# Side-chain swaps in a minibinder for a DUF2605 protein

The target is a DUF2605 domain-containing protein from the Terrabacteria group, possibly just one domain of it. The site is a long, mostly helical surface where leucines, methionines and aromatic rings lie among charged side chains.

Target sequence: MLNSNLPESELLKTLLKPLLQDFQYWFGRSRSLLETETINFLTAEEQANLLERIKQAQQEVNAAQILFEATGEQVGIEMAVLAPWHHLVTECWKVAMRLRLQQSQTRLEN

The starting binder has 84 residues and meets the target with two helices: MDDDDDDFLKEFRKFMKRYKKLYKALLLEEPKMKKSLDPDDIDEVLEALADFYNENLSVLADLQKENKELEKKWEKENKKKKKK

Structure prediction before any mutation:
Amino acid sequence: MLNSNLPESELLKTLLKPLLQDFQYWFGRSRSLLETETINFLTAEEQANLLERIKQAQQEVNAAQILFEATGEQVGIEMAVLAPWHHLVTECWKVAMRLRLQQSQTRLEN
Amino acid sequence: MDDDDDDFLKEFRKFMKRYKKLYKALLLEEPKMKKSLDPDDIDEVLEALADFYNENLSVLADLQKENKELEKKWEKENKKKKKK
Repeated sequence: MLNSNLPESELLKTLLKPLLQDFQYWFGRSRSLLETETINFLTAEEQANLLERIKQAQQEVNAAQILFEATGEQVGIEMAVLAPWHHLVTECWKVAMRLRLQQSQTRLEN
Repeated sequence: MDDDDDDFLKEFRKFMKRYKKLYKALLLEEPKMKKSLDPDDIDEVLEALADFYNENLSVLADLQKENKELEKKWEKENKKKKKK
């Protein structure tokens, strides 16, 4: 039976796969944003640090997806990696949202 | 509807709706999963998913509130310009 990993039920497998795809989508989107935009409310060091953490998380999610598919969706994901991925994607969303609000406010003032 | 060039907020709302549906589906299956799997592992997964959802629902609510206030300011500016 599963230990500290996610449960292996058919329902949870159908939930885990979209979750991994969601992480890939949002990390990819955030990486593209940080590589193409200057984020004026972050220092250059803060932006570079966030970008490097996103790149590392992309590698981790990709490895997890490969392992999950290679084992016929039998291997779960350790909870120890899910929490950092959730925290990181939340950081990414807060940056993207703040940027969107600044751009919208600038359009209104012009 | 709105003149925003960025679909980010729409995609974030769609993600949050899908996440809520997935969480609700998992809650309905919780008794079955706990019969065949370690109940502490199931509780840990459910707690992590709920924490993630609630944290980001709060962030989304703040963003929607600020966006609505900006839209109100924009409508007032347009009406002032038209009267002039």

The structures and binding effects below may be plausible, but they are computed, not measured. Each variant is built on the incumbent, the best design so far. Swaps are always in the binder, and target residues are labelled as such.

## 1. F15T

F15, in helix 1, touches target D22, W26 and W93. The F15T form is predicted to perform far better than the starting design and becomes the incumbent. Threonine keeps the contact with target W93 and hydrogen-bonds to target W26, while binder M16 and Y19 gain packing. The smaller side chain probably lets the helix settle more snugly.

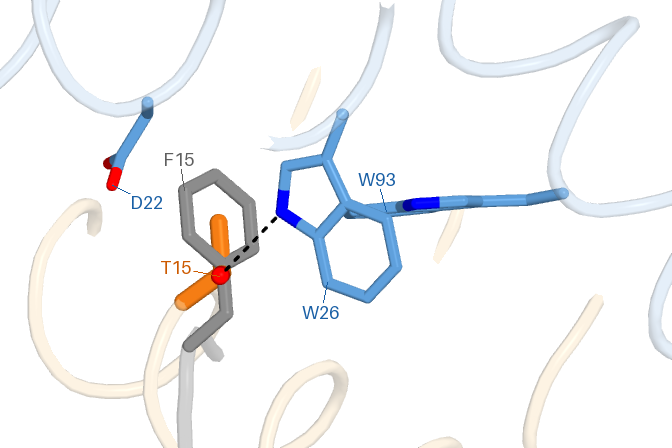
F15T beside target D22, W26 and W93, with the old side chain gray, the new one orange and target residues blue. Dashes in these pictures mark polar contacts in a single prediction; some don't hold up in repeat predictions, and the text doesn't count them.

## 2. D5P/S36D

In helix 1, D5 forms a salt bridge with target R100, and S36 touches target E8. Following these swaps, the modelled complex is less stable. Proline only grazes that arginine, D36 has no steady partner, and the binder shifts. Either the lost bridge or repulsion from target E8 could be responsible.

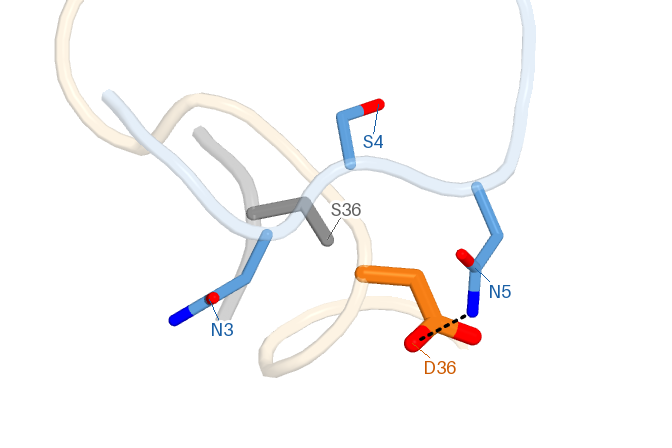
S36D near target N3, S4 and N5, with the old binder laid onto the new pose.

## 3. F8D

F8, in helix 1, nestles among target W26, R29, W93, A96, M97 and R100. The binder with F8D is expected to bind far less avidly than the incumbent. Aspartate pairs with target R29 and touches target M97, which apparently cannot replace the ring's broad hydrophobic contact.

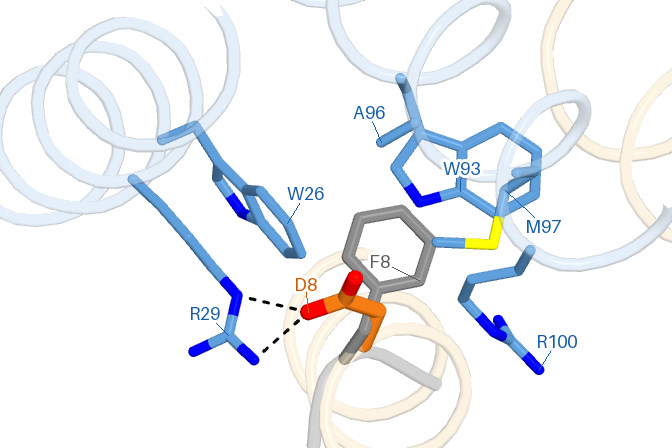
F8D among target W26, R29, W93 and M97.

## 4. F8I/L26I

F8 fills that same pocket, while L26, further along helix 1, rests against target L15. This form is predicted to perform worse than the incumbent. I26 keeps its partner, but I8 misses target W26, W93 and R100. That points to position 8, though neither swap is tested alone.

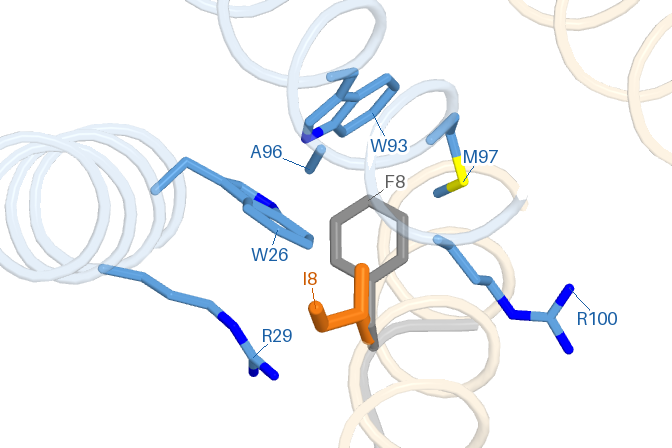
F8I among target W26, R29, W93, A96 and M97.

## 5. E11R

E11, in helix 1, lies against target Y25 and W26. Following E11R, the computed complex is less stable. Arginine keeps both and adds a salt bridge to target D22, but the binder shifts and its L22 and L26 lose packing. The new charge pair seems to cost hydrophobic contact elsewhere.

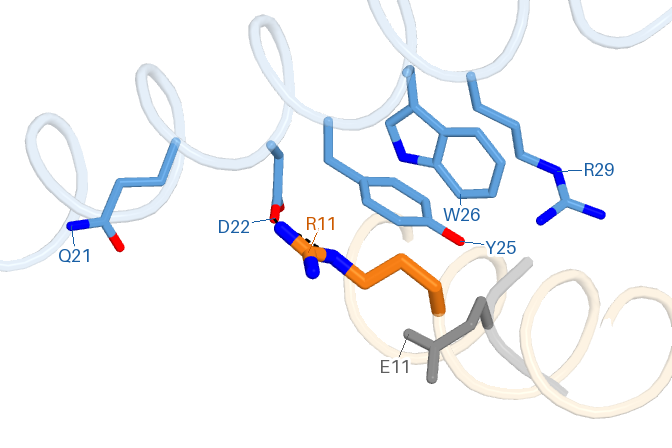
E11R near target D22, Y25 and W26.

## 6. F8H

F8 reaches both pocket tryptophans, target W26 and W93. With F8H, predicted binding is far less avid than the incumbent's. No reliable binding arrangement emerges, so there are no contacts to interpret. Histidine may be too small and polar, despite being aromatic.

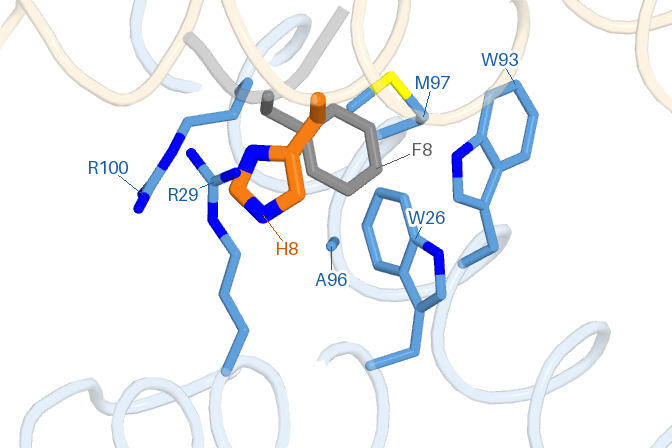
F8H with target W26, W93, M97 and R100.

## 7. A48Y/N67W

In helix 2, A48 touches target L82, and N67 grazes target L101. This form is predicted to perform far worse than the incumbent. The binder moves, placing W67 against target H86, T90 and W93, while Y48 only brushes target E78. The original arrangement probably cannot accommodate one or both bulky rings.

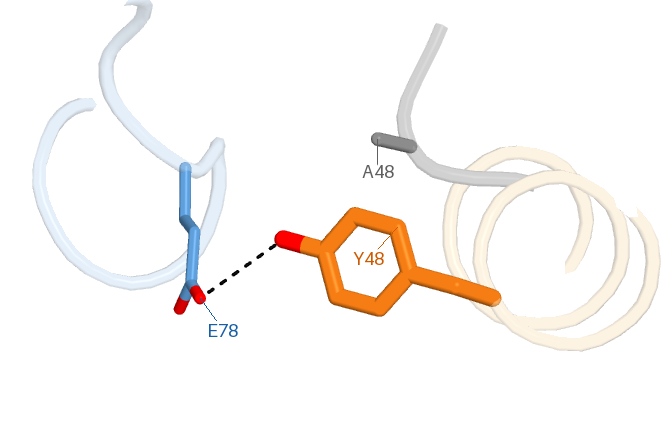
A48Y near target E78, with the old binder laid onto the new pose.

## 8. F12Y/L22E

In helix 1, F12 contacts target W93 and M97, and L22 contacts target L15, P18 and L19. After these swaps, the modelled complex is far less stable, and the binder cannot be placed with confidence. Both add polarity at hydrophobic patches, so either could be the cause.

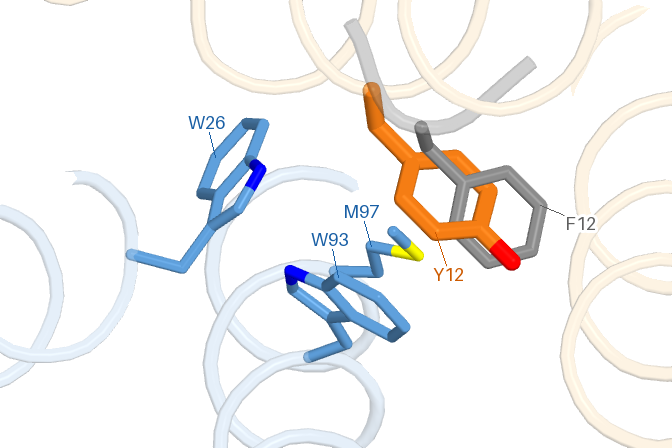
F12Y with target W26, W93 and M97.

## 9. F8Q

F8 spans the pocket around target W26, W93 and M97. The F8Q binder is expected to bind far less avidly than the incumbent. Its placement is uncertain, but a flexible polar amide is presumably a poor substitute for a flat nonpolar ring.

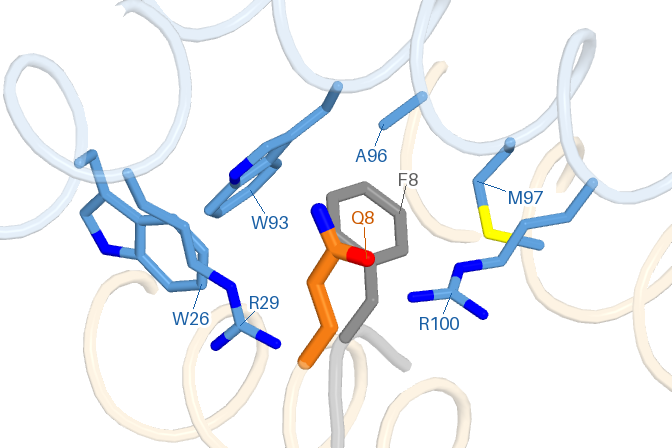
F8Q with target W26, W93, M97 and R100.

## 10. V59Q/W74V

In helix 2, V59 meets target K94 and M97, and W74 meets target L108. This form is predicted to perform far worse than the incumbent. There is no dependable structure to explain why, though added polarity at 59 and lost bulk at 74 are both candidates.

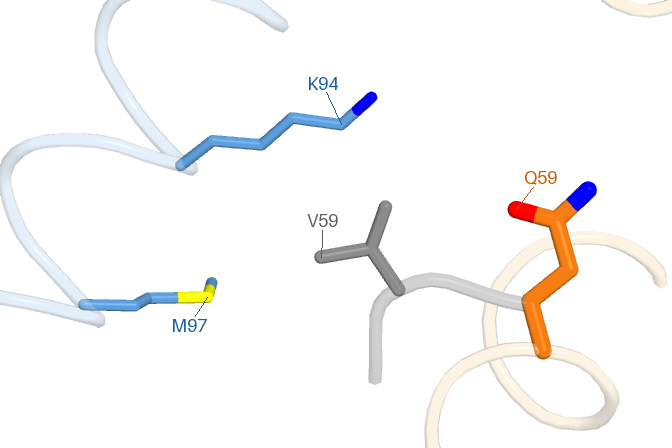
V59Q near target K94 and M97, with the variant laid onto the earlier design's pose.

## 11. E29F/L63A

E29, in helix 1, just brushes target L11, while L63, in helix 2, touches target M97. Following these swaps, the modelled complex is more stable, and both join the incumbent. F29 covers target L2, S4 and L11, A63 still reaches target M97, and binder K32 gains a hydrogen bond to the backbone of target S4. Better coverage of the target's N-terminus is a likely reason, but the swaps' contributions cannot be separated.

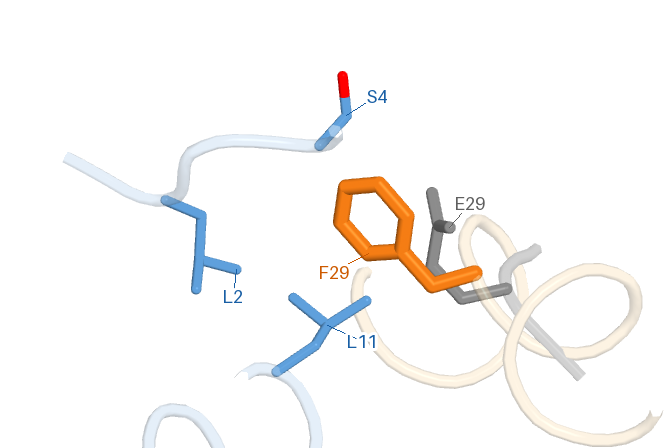
E29F beside target L2, S4 and L11.

## 12. D6Y/V45A

D6, in helix 1, has no steady partner, while V45, in helix 2, touches target M79 and L82. This variant is expected to bind far less avidly than the incumbent. Y6 finds no partner either, A45 loses target L82, and binder Y19 loses its hydrogen bond to target H86. Thinner packing at 45 is plausible, although D6Y may contribute.

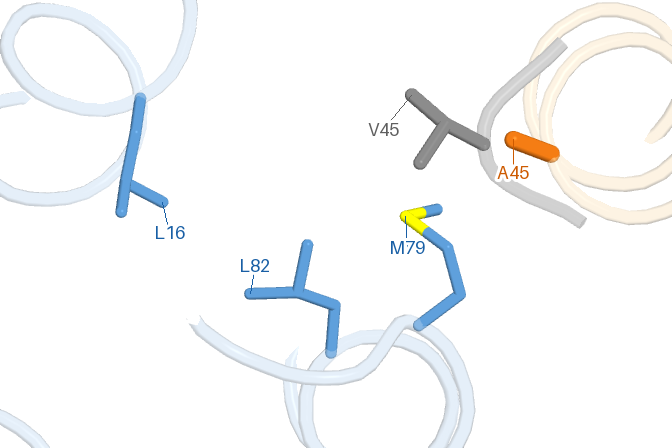
V45A near target L16, M79 and L82.

## 13. F29Y/L49M

F29 contacts target L2, S4 and L11, and L49, in helix 2, contacts target L19. This form is predicted to perform about on a par with the incumbent, which stays. Y29 retains target S4 and L11, and M49 keeps its partner, suggesting that both positions tolerate similar side chains.

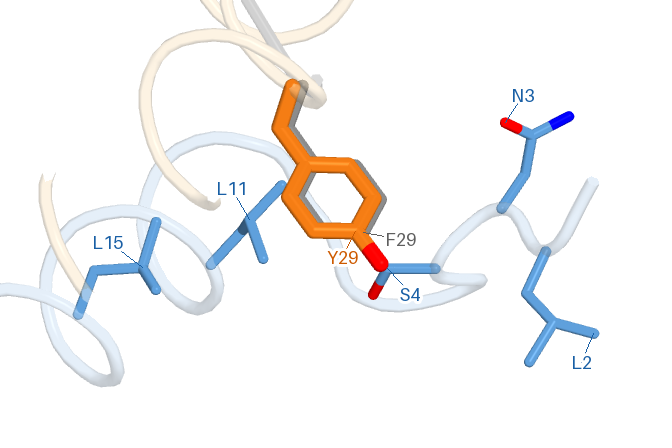
F29Y beside target L2, S4 and L11.

## 14. E55F/A63N

In helix 2, E55 touches target T90 and forms a salt bridge with target K94, while A63 meets target M97. After these swaps, the computed complex is far less stable. F55 keeps both neighbours but loses the charge pairing, N63 makes only glancing contact, and binder Y19 loses its hydrogen bond to target H86. Either swap might unsettle the middle of the interface.

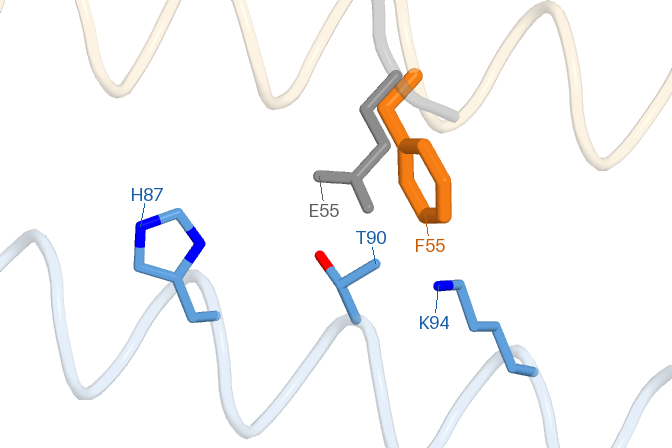
E55F near target H87, T90 and K94.

## 15. L9Y

L9, in helix 1, touches target M97. The L9Y binder is expected to bind more avidly than the incumbent and replaces it. Tyrosine keeps that contact and also reaches target R100. Its ring probably offers the long arginine side chain a broader surface, and the gain comes even though binder E55 loses its salt bridge.

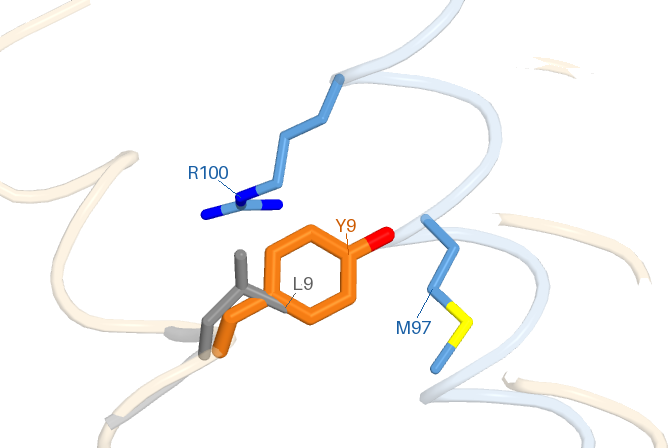
L9Y beside target M97 and R100.

## 16. M33K

M33, in helix 1, sits against target L11, L12 and L15. Following M33K, the modelled complex is far less stable. Lysine makes no lasting contact, the binder shifts, and its K32 and L37 lose packing. A charge likely suits this leucine cluster poorly.

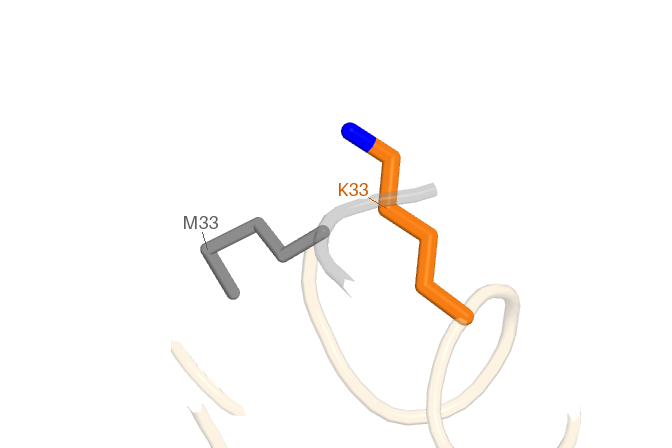
M33K, with the old binder laid onto the new pose and no target residue close enough to draw.

## 17. F8D

F8, now next to binder Y9, contacts target W26, W93, A96, M97 and R100. The F8D form is predicted to perform worse than the incumbent. Aspartate again pairs with target R29 and here touches target R100, but it misses both tryptophans. Lost hydrophobic packing remains the likely explanation.

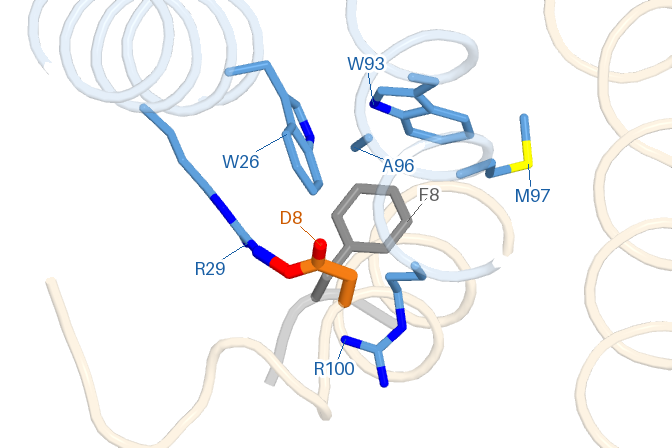
F8D among target W26, R29, W93 and R100.

## What this target wants

The best design carries L9Y/F15T/E29F/L63A and is predicted to bind far better than the start, with a confidently modelled interface.

Final sequence: MDDDDDDFYKEFRKTMKRYKKLYKALLLFEPKMKKSLDPDDIDEVLEALADFYNENLSVLADAQKENKELEKKWEKENKKKKKK

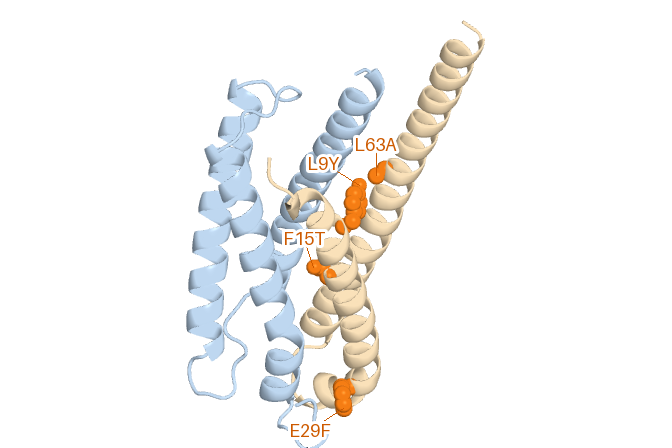
The final complex, with the target pale blue, the binder pale orange and side chains that differ from the start as orange spheres.

The predictions favor an aromatic cluster at binder positions 8, 9 and 12, facing the patch formed by target W26, W93, M97 and R100. Phenylalanine beats every alternative tried at 8, and tyrosine beats leucine at 9. Nearby at 15, a small, hydrogen-bonding threonine does far better than phenylalanine.

Toward the target's N-terminal leucines, they favor nonpolar binder residues such as M33. Paired swaps, which are weaker evidence, also support L22 and an aromatic ring at 29, along with V45, V59, W74 and alanines at 48 and 63 on helix 2. In the middle, binder Y19 and N56 supply hydrogen bonds to target H86 and T90.

The predictions argue against polar groups in the hydrophobic patches, adding large rings at 48 and 67 together, and salt bridges gained at the expense of packing.